A tryptophan ends the chain of this target, a DUF1902 domain-containing protein from Pseudomonadota, and lies at the binding site alongside several strands and acidic loops. The binder is a nanobody of 118 residues. All structures and changes in binding described here are computed, and none has been confirmed by measurement.

Target sequence: MLRIFYMDDCEWWIGDATEAEMIAAFQDEYGEREGMEDEVYALSDDLLDSTPFYYDENDLSLTRTFREQLALEDHNDPTPRLFAGTEW

Starting nanobody: QVQLQESGGGLVQAGGSLRLSCAASGYTFRYSANGWYRQAPGKEREFVAAIGIGGRTKYADSVKGRFTISRDNAKNTVYLQMNSLKPEDTAVYYCAARVIGRSRSMYWGQGTQVTVSS

Numbering runs sequentially along each chain, not by an antibody scheme. At the start, the target's terminal W88 lies among the binder's A33, Y37, A50, A96 and M106. The binder's CDR3 loop forms backbone hydrogen bonds with the target's Y54 and G85, while CDR1 reaches the target's P52 and L60. Each candidate makes one replacement in the reference, the best design so far, and is compared with it.

The Y27V variant is predicted to be about the same as the reference in binding. The CDR1 tyrosine rests against the target's L60, whereas the shorter valine makes no lasting contact. Elsewhere the binder gains contacts with the target's W88 and T86 and loses some with D9. These shifts may offset each other, or the tyrosine may simply contribute little. Y27 stays.

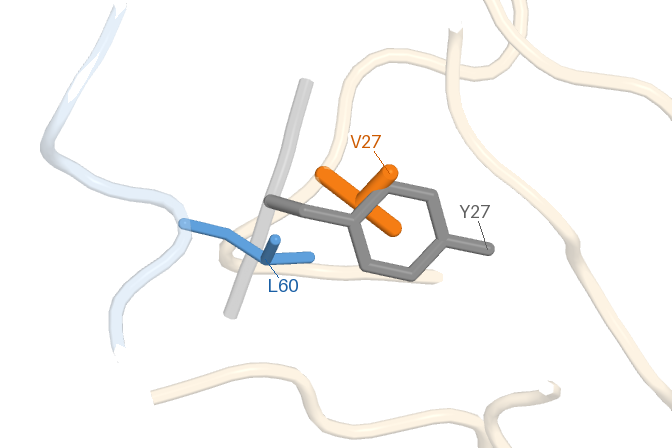
Y27V beside the target's L60, with the old side chain in gray, the new one in orange and target residues in blue. Here and below, any dashes link polar atoms that lie close in one sampled model; some don't hold up in repeat predictions, and the text doesn't count them.

The next replacement is Y31F, and predicted affinity for the target improves. Both rings sit against the target's P52 from CDR1, so the contacts alone do not explain the gain. Phenylalanine is tyrosine without its hydroxyl, and a polar group can be costly where it loses water without finding a partner, which may apply here. Y31F becomes the reference.

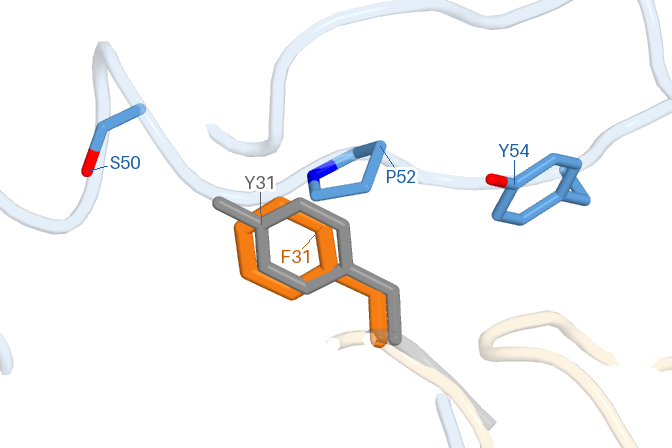
Y31F with the target's S50, P52 and Y54.

Next to the reference, the V99F variant is expected to bind about equally well. In CDR3, valine and phenylalanine both lie against the target's Y54 and L60. There seems to be room for a ring, but the larger side chain finds no new partner, so V99 is kept.

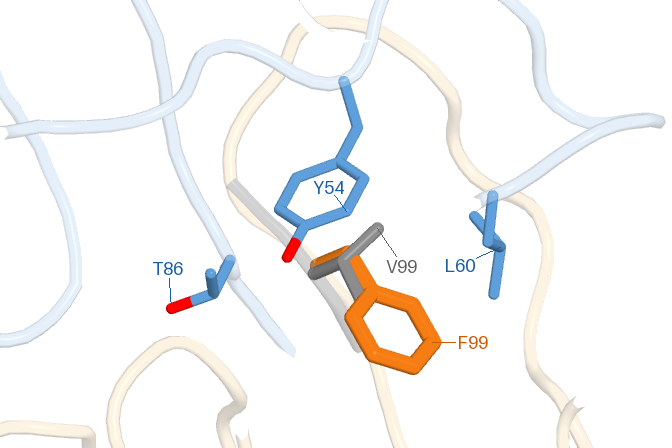
V99F with the target's Y54, L60 and T86.

The G35L variant is predicted to be a far weaker binder than the reference. This CDR1 glycine only grazes the target's W88, and with leucine the complex can no longer be modelled reliably, leaving no contacts to interpret. A plausible inference is that glycine, having no side chain, leaves space the tryptophan needs. G35 stays.

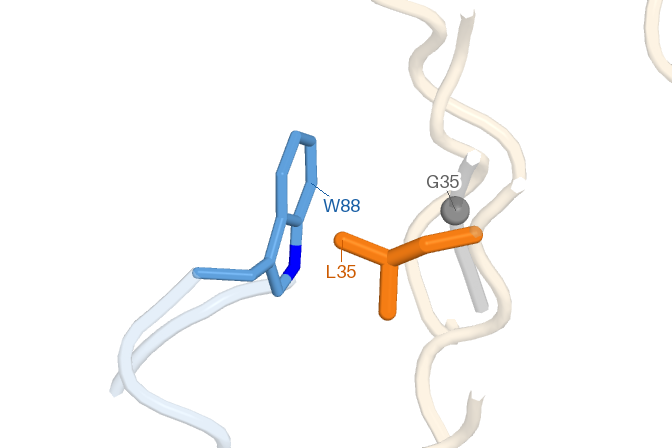
G35L near the target's W88.

With A97P, at the base of CDR3, predicted affinity worsens. The alanine has only a glancing contact with the target's W88, and the proline has no steady one. The wider effects say more: the binder's Y37 and A96 lose their hold on W88, and its S103 trades a hydrogen bond to the target's E57 for simple packing. Proline restricts the backbone and may distort the residues around it. A97 is retained.

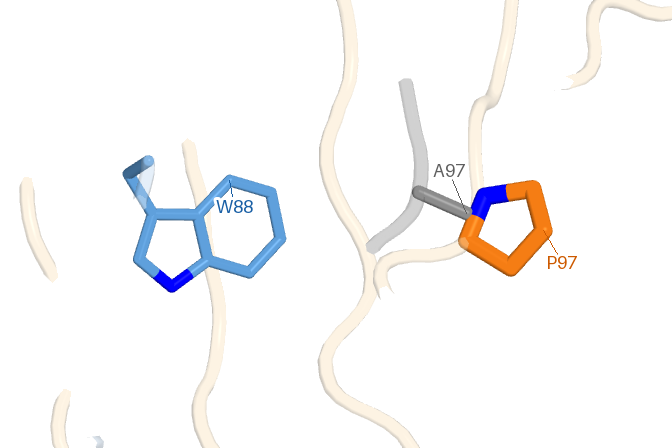
A97P near the target's W88.

Compared with the reference, the T28L variant is modelled to bind better. The CDR1 threonine hardly reaches the target's Y54. Leucine settles against the target's P52, and its backbone hydrogen-bonds to Y54; the binder's S103 also gains packing with the target's E57. A larger nonpolar side chain suits the proline ring and may help hold the backbone in place. T28L joins Y31F in the reference.

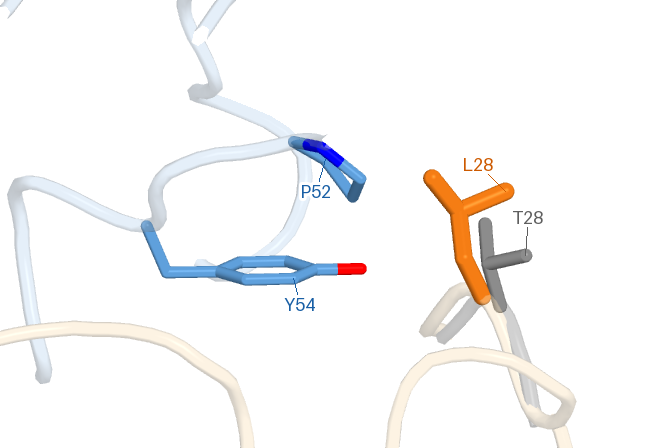
T28L with the target's P52 and Y54.

The I53L variant is predicted to bind much as the reference does. Isoleucine at this CDR2 position leans on the target's W12, while leucine, the same size but branched differently, meets the target's T86 instead. One contact appears to stand in for the other, and I53 remains.

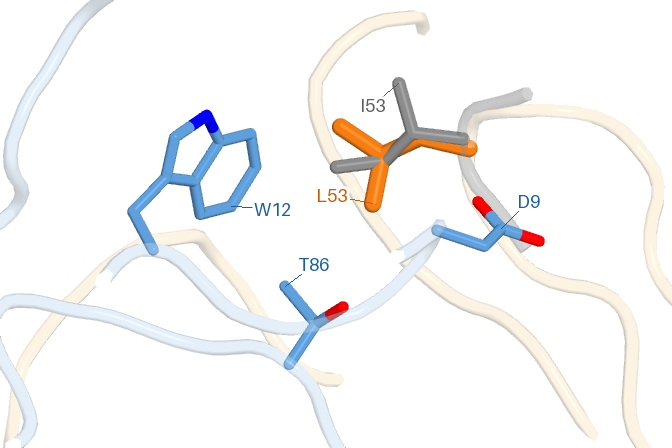
I53L with the target's D9, W12 and T86.

For R102E, predicted affinity falls sharply. This CDR3 arginine lies along the target's F53, forms a salt bridge with its E73 and hydrogen-bonds to the backbone of its F83. Glutamate keeps only the F53 contact. It cannot donate that hydrogen bond, and its negative charge is a poor match for E73, so losing arginine's polar partnerships is the likely cause. R102 stays.

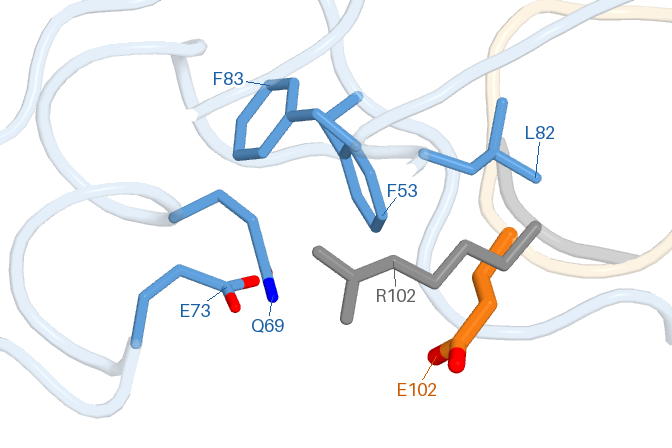
R102E with the target's F53, Q69, E73, L82 and F83.

Against the reference, the G101Q variant is expected to bind the target better. The CDR3 glycine offers a backbone-to-backbone hydrogen bond with the target's G85. Glutamine preserves it and lays its side chain against the target's Y54. The gain probably comes from covering more of that residue without disturbing the backbone pairing. G101Q is carried forward with Y31F and T28L.

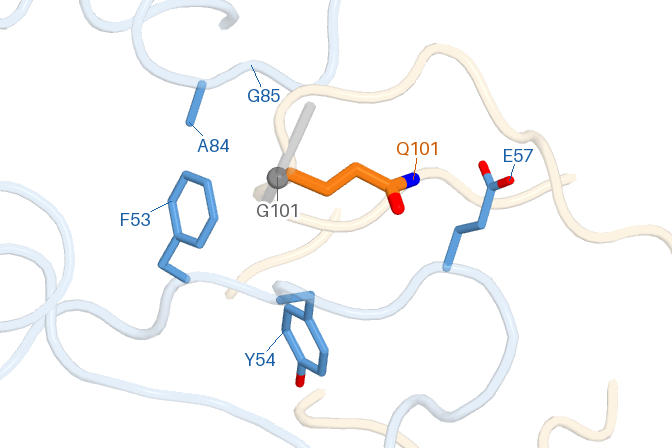
G101Q with the target's F53, Y54, E57, A84 and G85.

The S105P variant is a much weaker binder than the reference in the prediction. The CDR3 serine both touches the target's E57 and hydrogen-bonds to it. Proline still touches E57 but has no hydrogen-bond donor. The binder's R102 also slips off the target's F53, and its S103 loses packing with E57, suggesting that the rigid ring reshapes the loop. A new salt bridge from the binder's R56 to the target's D8 does not compensate. S105 is kept.

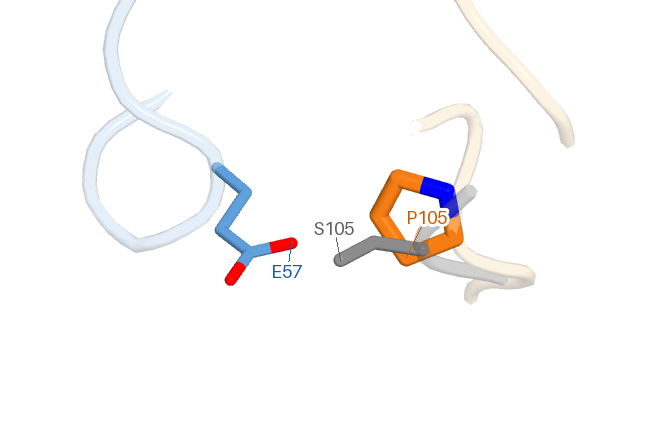
S105P beside the target's E57.

The replacement A33L lowers predicted affinity. Alanine in CDR1 fits against the target's T86 and W88, but leucine holds only T86. The binder's R56 gains a salt bridge with the target's D9, while its S103 loses packing with E57. The extra bulk seems to spoil a close fit beside the tryptophan, so A33 stays.

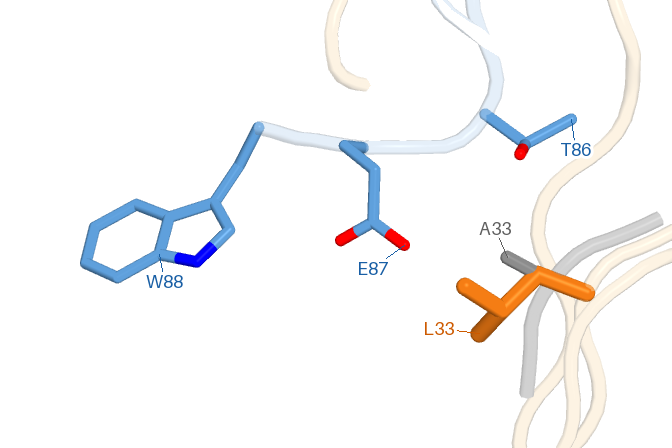
A33L with the target's T86, E87 and W88.

Next to the reference, the G54K variant is modelled to bind about equally well. In the reference, this CDR2 glycine now only brushes the target's D9. Lysine reaches the target's Y6 and C10, and the binder's R56 gains a salt bridge with the target's D8. Added contacts need not add strength, perhaps because these lie at the edge of the site. G54 is retained.

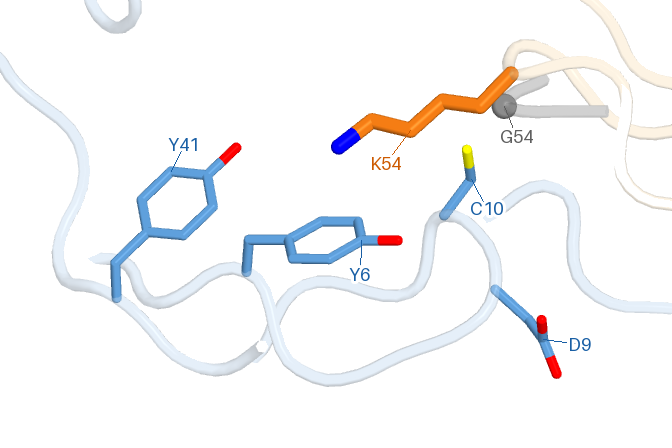
G54K with the target's Y6, D9, C10 and Y41.

The R102F variant is predicted to be far weaker than the reference. Phenylalanine gives up the salt bridge to the target's E73 and the hydrogen bond to F83, and only skims F53, L82 and F83. The binder's A33 also loses the target's T86. Since a neutral ring fares badly just as glutamate does, charge repulsion cannot be the whole explanation; arginine's reach and polar tip seem to matter in themselves. R102 again stays.

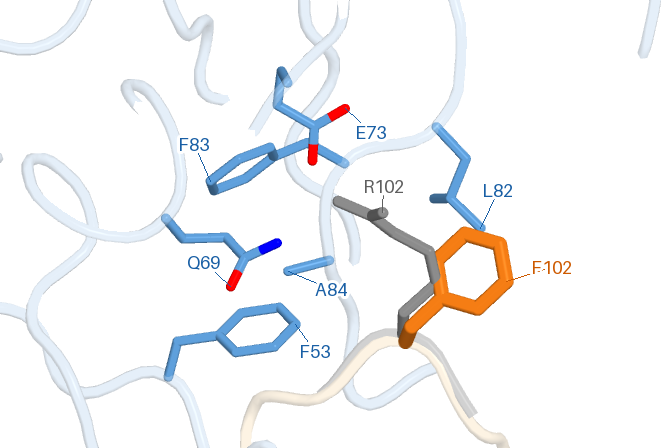
R102F with the target's F53, E73, L82 and F83.

With S105R, predicted affinity is roughly maintained. Arginine still touches the target's E57, hydrogen-bonds to its backbone and adds a hydrogen bond to the target's N58, while the binder's A33 loses contact with T86. Unlike proline, both serine and arginine can donate hydrogen bonds and leave the backbone flexible, which may matter more here than size. The reference keeps S105.

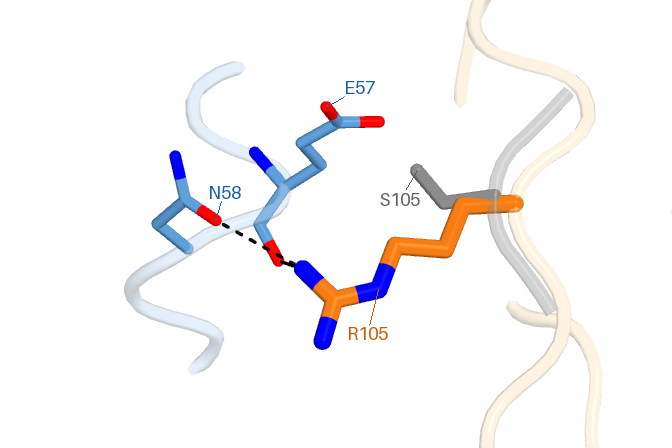
S105R with the target's E57 and N58.

Relative to the reference, the A96K variant is expected to bind far worse. Both residues touch the target's W88 from the base of CDR3. With lysine, however, the binder's M106 loses W88, its A33 loses T86 and its S103 loses packing with E57, although its R104 gains a salt bridge to the target's E87. A long, charged side chain probably crowds the largely nonpolar space around the tryptophan. A96 remains.

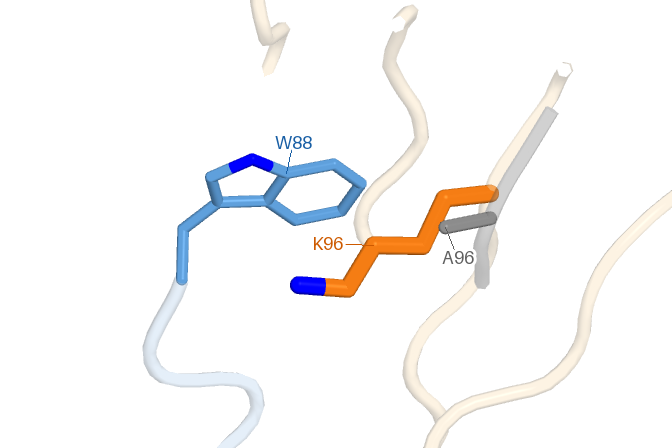
A96K beside the target's W88.

The L28I variant is predicted to be about level with the reference. Isoleucine reproduces leucine's contact with the target's P52 and its backbone hydrogen bond to Y54. This suggests that nonpolar bulk matters more at this position than the exact branching. L28 is kept.

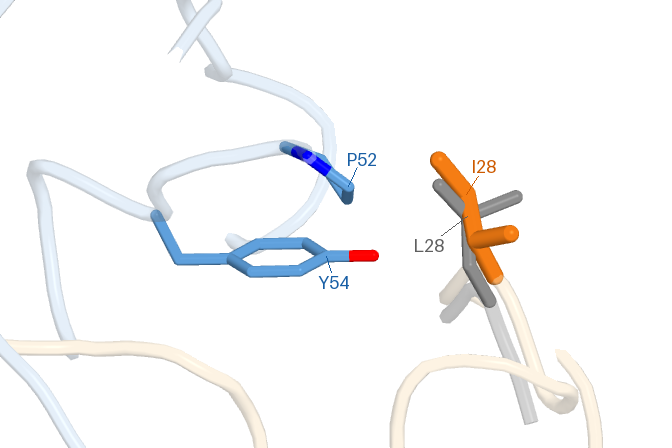
L28I with the target's P52 and Y54.

Under G54N, predicted affinity is about unchanged. Where glycine lightly touches the target's D9, asparagine lightly touches its Y6 and C10. The binder's R104 gains a salt bridge with the target's E11, and its A33 loses T86. As with lysine, the position appears tolerant but offers no evident gain, and G54 stays.

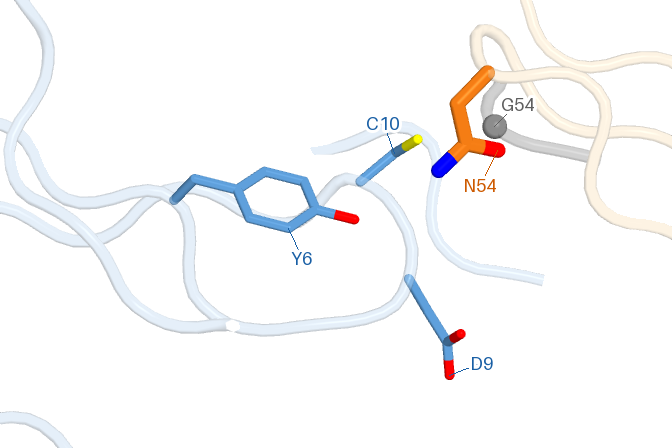
G54N with the target's Y6, D9 and C10.

The best design overall carries T28L, Y31F and G101Q. It is predicted to bind far better than the starting nanobody, and its interface is modelled with confidence.

Final nanobody: QVQLQESGGGLVQAGGSLRLSCAASGYLFRFSANGWYRQAPGKEREFVAAIGIGGRTKYADSVKGRFTISRDNAKNTVYLQMNSLKPEDTAVYYCAARVIQRSRSMYWGQGTQVTVSS

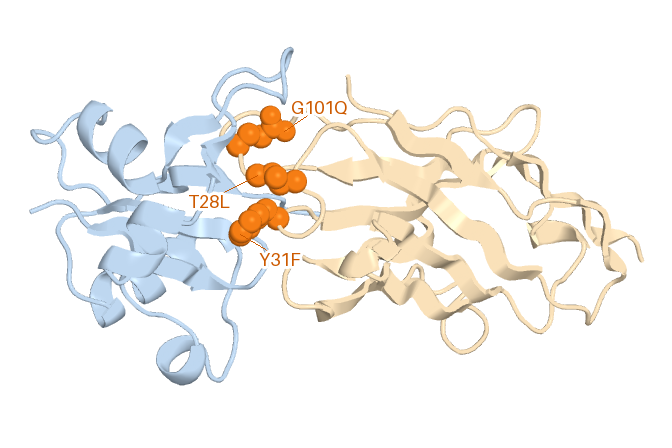
The whole final complex, with the target in pale blue, the binder in pale orange and side chains that differ from the start as orange spheres.

For this target, the predictions favor a binder that leaves room for the terminal W88. Keep the binder's A33, G35 and A96 small, within the enclosure completed by its Y37, F47, A50, R98 and M106. Along the target's strands, they favor nonpolar side chains against P52: leucine or isoleucine at binder position 28 and phenylalanine at 31. In CDR3, the binder's I100 and Q101 supply backbone hydrogen bonds to the target's Y54 and G85, and glutamine is preferred over glycine at 101, where it also covers Y54. Binder position 102 calls for arginine, reaching the target's E73 and the backbone of F83, and position 105 suits a hydrogen-bond donor such as serine or arginine facing the target's E57.

Binder positions 27, 53, 54 and 99 accept the replacements tried with little predicted change. What the predictions disfavor is added bulk or charge crowding the target's W88, proline at binder position 97 or 105, and giving up the arginine at 102.